Designing a minibinder against a Burkholderiales cupin domain

A loop arginine stood out on the target, a cupin domain from Burkholderiales, because its positive charge shared a patch of surface with a negative glutamate. The starting binder had 63 residues and met the site with two helices and the loop between them. Structures and changes in binding were all computed, and none was checked by experiment.

Target sequence: MNPQPLHDGSAALHLNDTCVFLARDGTVRSYAKTAEILRKSGSDPELADGRMLAMFQVSGPHDVHYPTWEMHPDGDELLILASGSLSVEVRDGPTVRSARLPAQAAFVVPAAQWHRLIVHEPSVLIAITPRRNTVHQNWEEETRPAD

Starting binder: MTRLEELEEQLKELEKKFDKLEEKYKKMKKKGKNPFNSKGEIDRLIDEYDKVLQEKNEEEKKQ

Structure prediction before any mutation:
């Protein structure tokens, strides 16, 4: 059983301390960022039904990915940069395409695309992620033939 | 050890990693710090837990 959601529309959510779940039916649920909620976020039917919205402060490679590609098969991911500068690198067969993501911009990572983030300066990133069935692949495996 | 027992042990080890992260989070929050500067580590734990849980559920169907 999940803990009680943080509020019912009576106060603002502080994204440094909360994660938000956007269900497919339009329901929005917020929870404190806890080990229990994070562990369940990709698998619990109530939480994994849609997308998780969370805010991160990222300053270097270990704050976004420890040399891995990430792929979300269950839907598109939306990345929003509130401040700073990142690049989004997307694997396209044997090549890697890179796109700059400046402050006040967004990038849509299509479902099932392998991607990684490159941090150019300290940044505030909001990720809206379909976590169910998300997989990681270390950098060495990027040379394997893709589907 | 059976495959199911191996998967259950893997889940227990992942739960220990989440517990350590929870302790780190409580300590950082008490000091007024942002506990989520390690997005990569958190994401990997979440996704690995989901993967092992799915494998366990599939293995149970073979029972």
């Amino acid at each position: 059983m999940n803990p009680q959601p943080l509020h019912d529309g009576s106060a603002a959510l502080h994204l440094n301390d909360t994660c938000v779940f956007l269900a497919r039916d339009g329901t929005v649920r917020s929870y404190a960022k806890t080990a229990e909620i994070l562990r369940k976020s990709g698998s619990d039917p109530e939480l994994a039904d849609g997308r998780m919205l969370a805010m991160f402060q990222v300053s270097g490679p270990h704050d976004v990915h420890y040399p891995t590609w990430e792929m979300h098969p269950d839907g598109d991911e939306l990345l929003i940069l509130a401040s700073g500068s990142l690049s989004v690198e997307v694997r396209d067969g044997p090549t890697v395409r890179s796109a700059r993501l400046p402050a006040q911009a967004a990038f849509v990572v299509p479902a099932a695309q392998w991607h990684r983030l490159i941090v150019h300066e300290p940044s505030v990133l909001i990720a809206i992620t379909p976590r169910r069935n998300t997989v990681h692949q270390n950098w060495e495996e990027e040379t394997r033939p893709a589907d | 050890m059976t495959r199911l027992e191996e998967l259950e042990e893997q889940l227990k080890e992942l739960e220990k990693k989440f517990d350590k992260l929870e302790e780190k989070y409580k300590k950082m929050k008490k000091k007024g710090k942002n506990p989520f500067n390690s997005k990569g580590e958190i994401d990997r734990l979440i996704d690995e837990y989901d993967k092992v849980l799915q494998e366990k559920n599939e293995e149970e169907k073979k029972q």

That arginine was the target's R131 and the glutamate its E70, both approached by the binder's second helix. The first helix lay along target residues T34, A35, L38 and R39. Each round mutated the parent sequence, meaning the best design so far, and was compared with it.

Round 1 combined E15D and G40P and came out far behind in the prediction. Binder E15 had rested against target R39, while G40 grazed target D63, V64 and H65. The mutant could not be placed reliably. Proline may have strained the second helix, but the shorter acid could also have contributed.

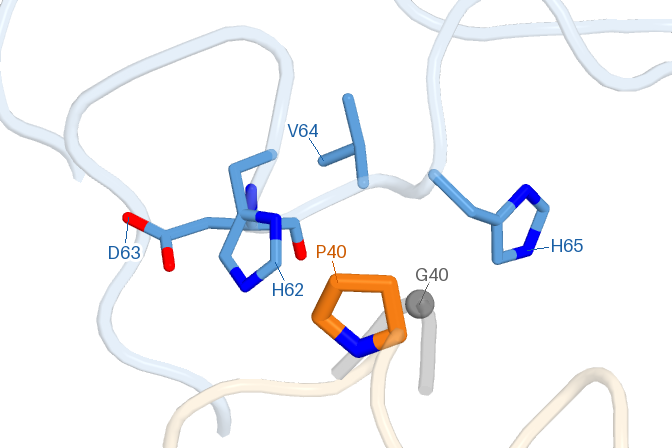
G40P near target H62, D63, V64 and H65, with the old side chain gray, the new one orange and target residues blue. In every panel, a dashed line is a polar contact in that particular model; the text follows the consensus of the predictions, so the two can differ.

In round 2, I46E ranked lower. The isoleucine had leaned on target L38, and the glutamate version had no dependable pose. A charge was probably a poor partner for that leucine.

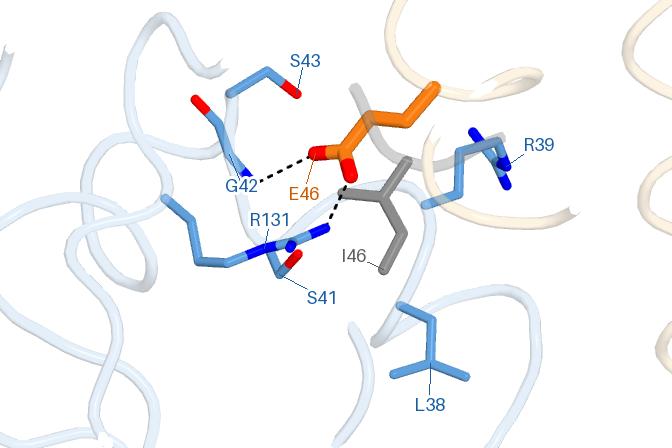
I46E with target L38, R39, S41, G42, S43 and R131.

R44G, in round 3, was inferior by the score. The arginine had lain against target H136, and without it the binding mode was uncertain. Glycine offered nothing to cover the histidine ring and may also have loosened the helix.

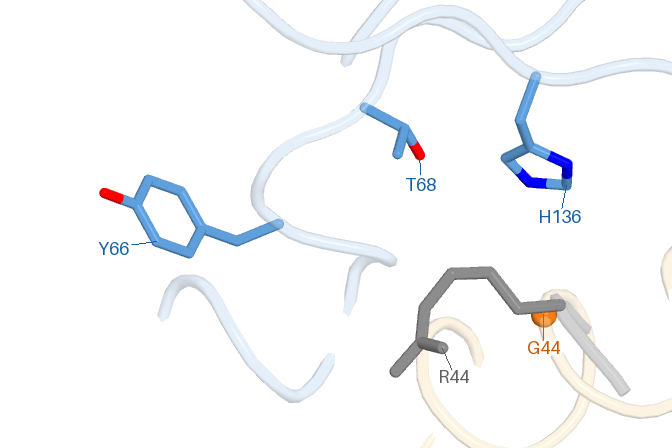
R44G beside target Y66, T68 and H136.

Round 4 tried D47E, and predicted affinity was lower. The aspartate had sat near target E70, formed a salt bridge with R131, touched T134 and hydrogen bonded to H136. No trustworthy complex emerged for the mutant. Since the charge was unchanged, the extra length was the likely problem.

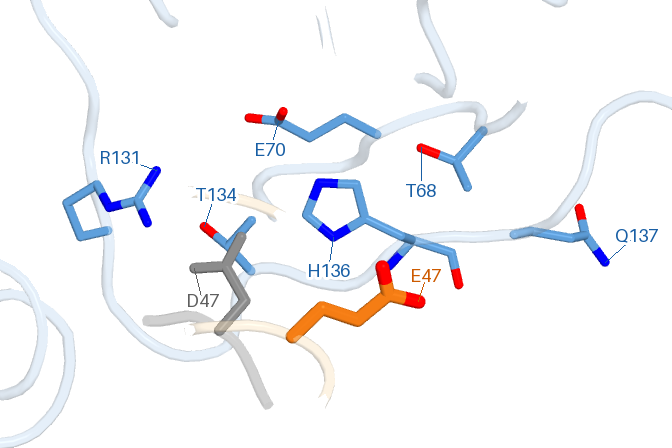
D47E among target T68, E70, R131, T134, H136 and Q137.

With I42G in round 5, the design ranked far lower. The isoleucine had only brushed target L38, so its contacts did not explain a drop this large, and the mutant's position was unresolved. Glycine may have destabilized the binder's own helix.

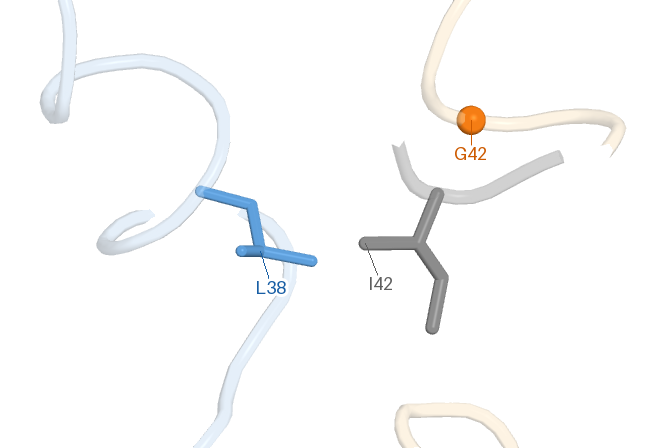
I42G next to target L38.

Round 6 made D43I, which came out behind in the prediction. The aspartate had formed a salt bridge with target R131 despite lying near the negative E70. Isoleucine could not pair with the arginine, a plausible cause, although the model was too uncertain to show its contacts.

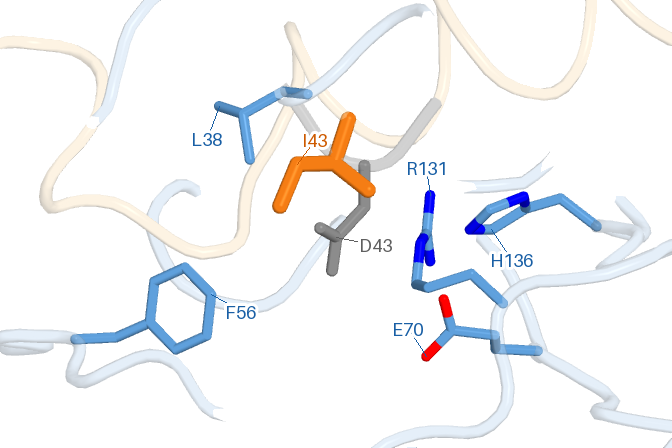
D43I with target L38, F56, E70, R131 and H136.

Round 7 introduced N37Y, and predicted affinity was higher. In the binder's loop, the asparagine had hardly reached target Q57. The tyrosine settled against target K33 and L38 and hydrogen bonded to the K33 backbone, a good use of a nonpolar ring with a polar tip.

Elsewhere, binder P35 gained a backbone hydrogen bond to target N16, F36 met target Q57, and I46 met target R131. Binder K39, R44 and D50 lost contacts with target D63, H136 and N133, respectively, so the benefit may have involved a broader resettling. N37Y joined the parent sequence.

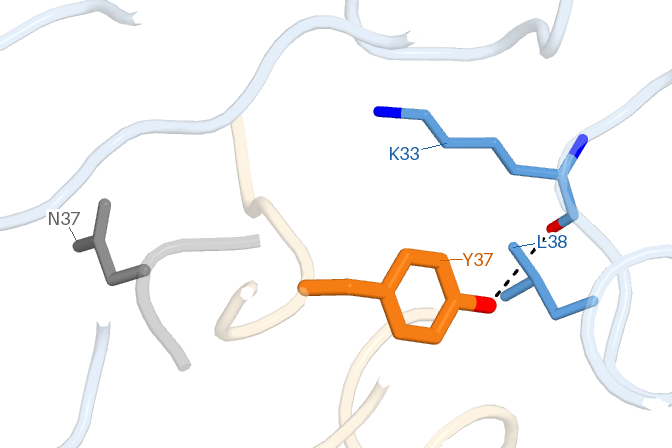
N37Y with target K33 and L38, the old binder superimposed on the new pose.

E22D and G40A together, in round 8, were far inferior by the score. The shortened acid kept its hydrogen bond to the backbone of target A35 but lost touch with T34. Alanine kept the glycine's backbone bond to target D63 while pressing against D63, V64 and H65. Binder K39 gained a salt bridge to target E70, but Y37 lost its bond to target K33. The added methyl may have nudged the binder out of place, though neither mutation was tested alone.

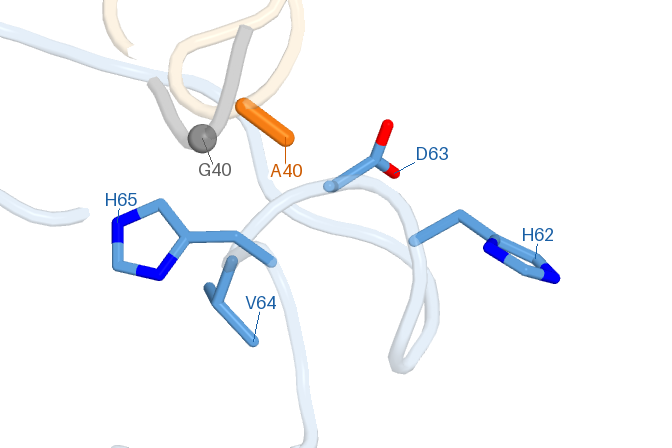
G40A against target H62, D63, V64 and H65.

In round 9, R44F came out ahead in the prediction. The arginine by then only skimmed target H136, whereas phenylalanine sat against it, and a flat ring plausibly suited the histidine better than a flexible charged chain. Binder D50 and Q54 regained hydrogen bonds to target N133, although D50 lost one to target S43. R44F was carried forward.

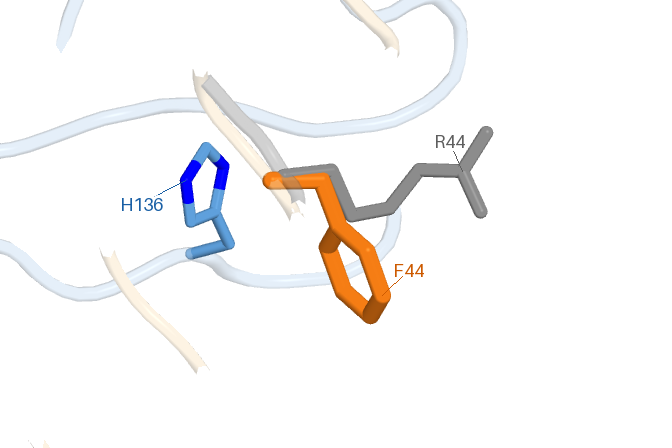
R44F beside target H136.

Round 10 paired K39R with G40H and ranked far lower. The binder's lysine had lain across target F56 and L125. Arginine kept F56 and found a salt bridge with target E77, but left L125. Histidine contacted target H62 and H65 without the glycine's backbone bond to D63. Either loss could have outweighed the new contacts.

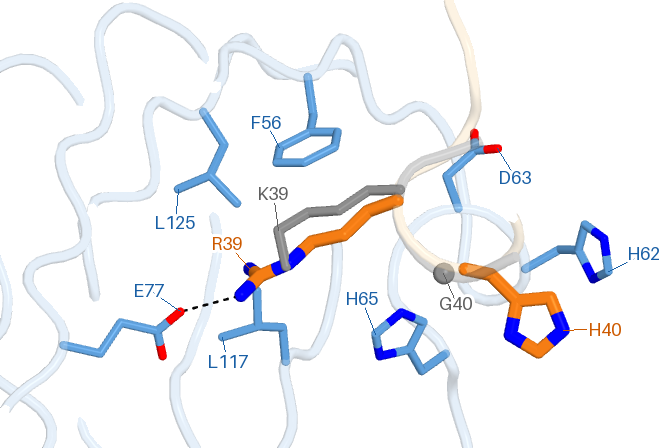
K39R and G40H with target F56, H62, D63, H65, E77, L117 and L125.

For F44S in round 11, predicted affinity was much lower. Serine gave up the contact with target H136 and scarcely reached H65, and binder D50 and Q54 lost their bonds to target N133. Like the earlier glycine, it suggested that this position needed enough bulk to cover the histidine.

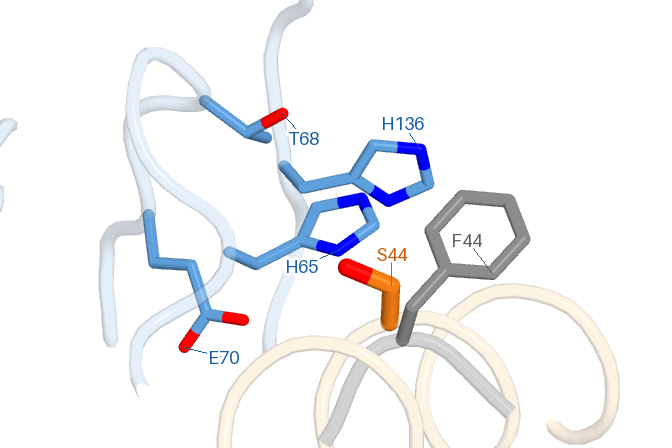
F44S near target H65, T68, E70 and H136.

D43L, in round 12, came out far behind in the prediction. Leucine touched target F56 and R131 and removed a negative charge from beside E70, but it sacrificed the salt bridge to R131. Together with the isoleucine result, this implied that the charge pair was worth more than nonpolar contact.

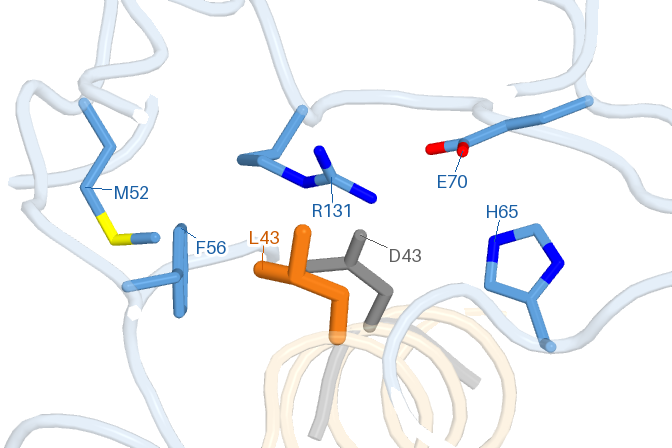
D43L among target M52, F56, H65, E70 and R131.

Round 13 combined D47S and D50A and was superior by the score. Serine gave up the salt bridge to target R131 but kept a hydrogen bond to H136 and added one to the T134 backbone. Alanine lost the aspartate's salt bridge to target R132 and bond to N133, and only grazed G42 and S43. Binder D43 gained a backbone bond to target R131, while Q54 lost its bond to target N133.

Removing an acid near target E70 may have eased repulsion while D43 still paired with the arginine, but the credit could not be divided between the mutations. Both entered the parent sequence.

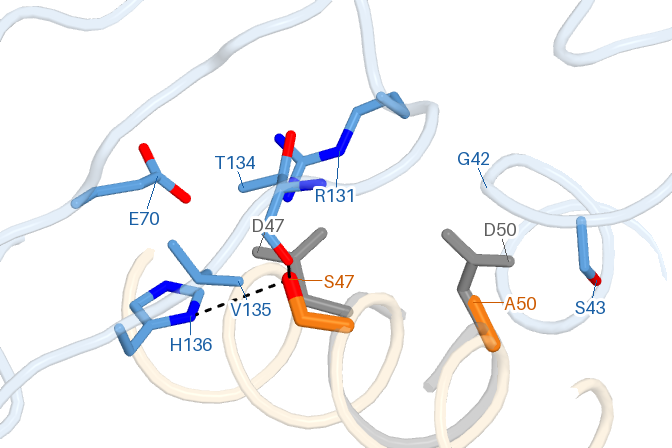
D47S and D50A with target G42, S43, E70, R131, T134, V135 and H136.

S47T, in round 14, came out about level in the prediction. Threonine kept the hydrogen bond to target H136 and traded the T134 backbone bond for contact with V135 and H136. Either small hydroxyl side chain seemed acceptable, and the parent sequence kept serine.

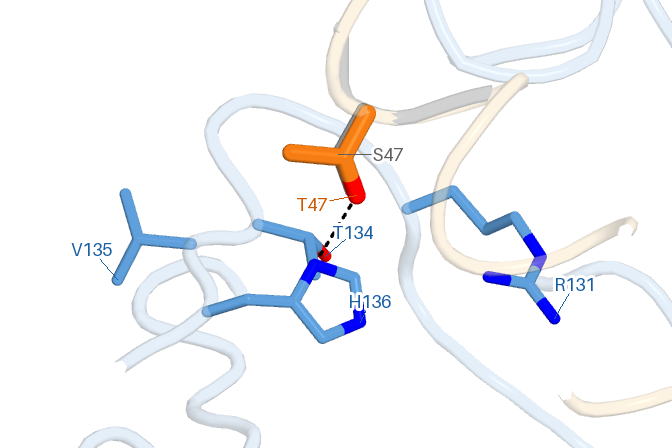
S47T beside target R131, T134, V135 and H136.

Round 15 brought K39P with A50V, and the pair ranked far lower. Proline touched target F56 and V58 but lost the lysine's contact with L125 and a backbone bond to D63 present in the parent sequence. Valine sat more fully against target G42 and S43. Binder Y37 and D43 lost hydrogen bonds to target K33 and R131, respectively. Proline, with no backbone NH to donate, was a plausible culprit, but valine could not be ruled out.

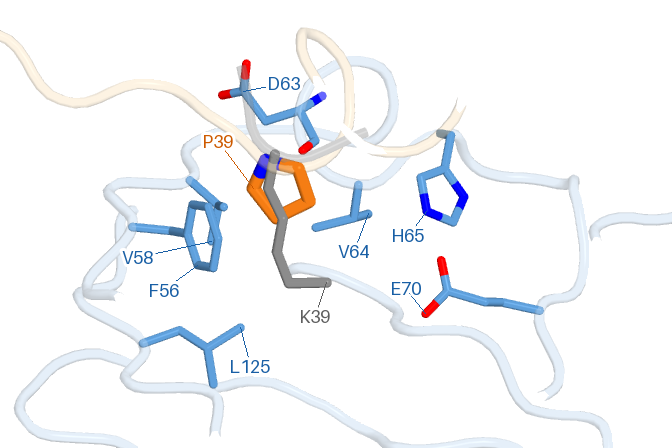
K39P with target F56, V58, D63, V64, H65, E70 and L125.

Predicted affinity was much lower in round 16, with N34R and D43Q. The binder's asparagine had hydrogen bonded to target N16, while the arginine lay against Q57 instead. Glutamine kept the backbone bond and contact with target R131 but could not form the salt bridge. This fitted the earlier D43 results, although the lost N16 bond may also have mattered.

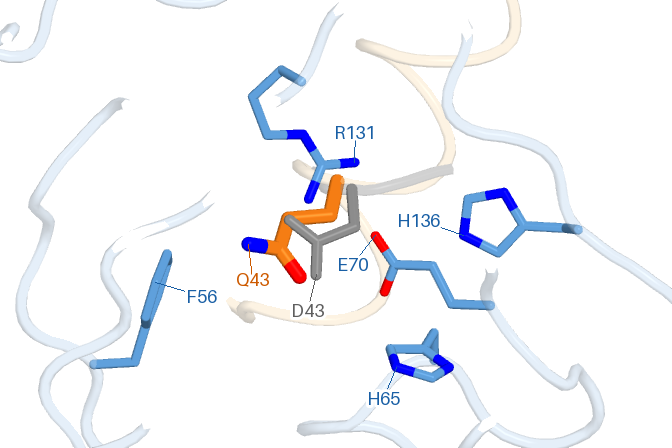
D43Q near target F56, H65, E70, R131 and H136.

Round 17, E22A plus K29Q, was inferior by the score. Alanine lost the glutamate's contact with target T34 and its bond to the A35 backbone. Glutamine made no lasting contact where lysine had formed a salt bridge with target D17. Each removed a polar link from the first helix, and their separate costs remained unknown.

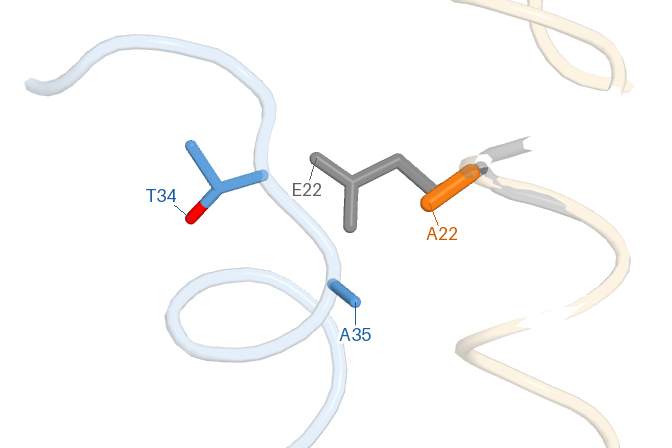
E22A beside target T34 and A35.

K39A alone, in round 18, ranked lower. Alanine retained contact with target F56 and the backbone bond to D63 but no longer reached L125. Arginine and proline had also lost that contact, suggesting that the lysine's hydrocarbon stretch was useful for spanning both nonpolar residues.

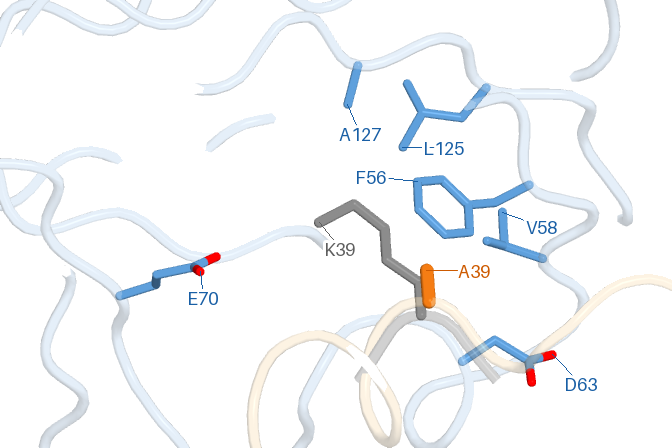
K39A with target F56, V58, D63, E70, L125 and A127.

In round 19, F36S came out ahead in the prediction. Phenylalanine had simply rested against target Q57. Serine kept that contact and hydrogen bonded to the Q57 backbone, while binder N34 gained its own backbone bond to Q57. The smaller side chain probably let the loop fit more closely against this target strand. The mutation was kept.

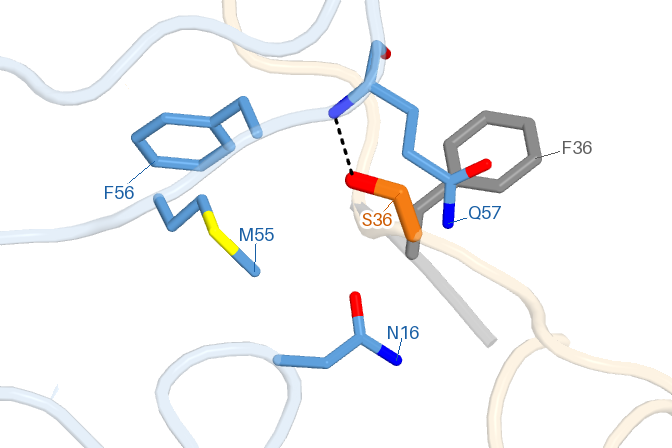
F36S with target N16, M55, F56 and Q57.

The best design overall carried F36S, N37Y, R44F, D47S and D50A. It ranked far higher than the starting binder, and its interface was predicted with confidence.

Final binder: MTRLEELEEQLKELEKKFDKLEEKYKKMKKKGKNPSYSKGEIDFLISEYAKVLQEKNEEEKKQ

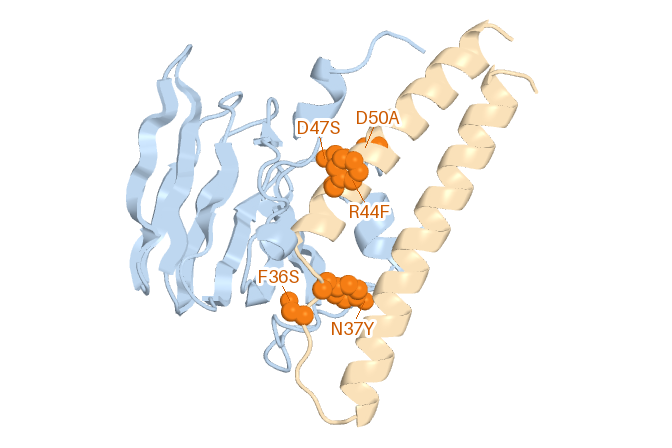
The final complex, with the target pale blue, the binder pale orange and side chains that differ from the start shown as orange spheres.

For this target, the predictions favored a binder loop with a small hydrogen bonding residue at 36, facing target Q57, and a tyrosine at 37, against target K33 and L38. Along the second helix they favored lysine at 39 across target F56 and L125, isoleucine at 42 and 46 near target L38 and R131, aspartate at 43 paired with target R131, and an aromatic ring at 44 against target H136. Serine or threonine suited 47, with serine first arriving alongside alanine at 50.

Support for other positions was less direct. Glycine at binder 40 sat by the backbone of target D63, and every replacement ranked lower, though always with a second mutation. The same caveat applied to binder E15, E22, K29 and N34, which met target R39, A35, D17 and N16, respectively. Binder F18 and Y49 contacted target R39 but were never varied.

The predictions argued against neutralizing binder D43, placing glutamate at 46 or 47, shrinking 39, 42 or 44 to a very small residue and, more tentatively, putting proline at 39 or 40.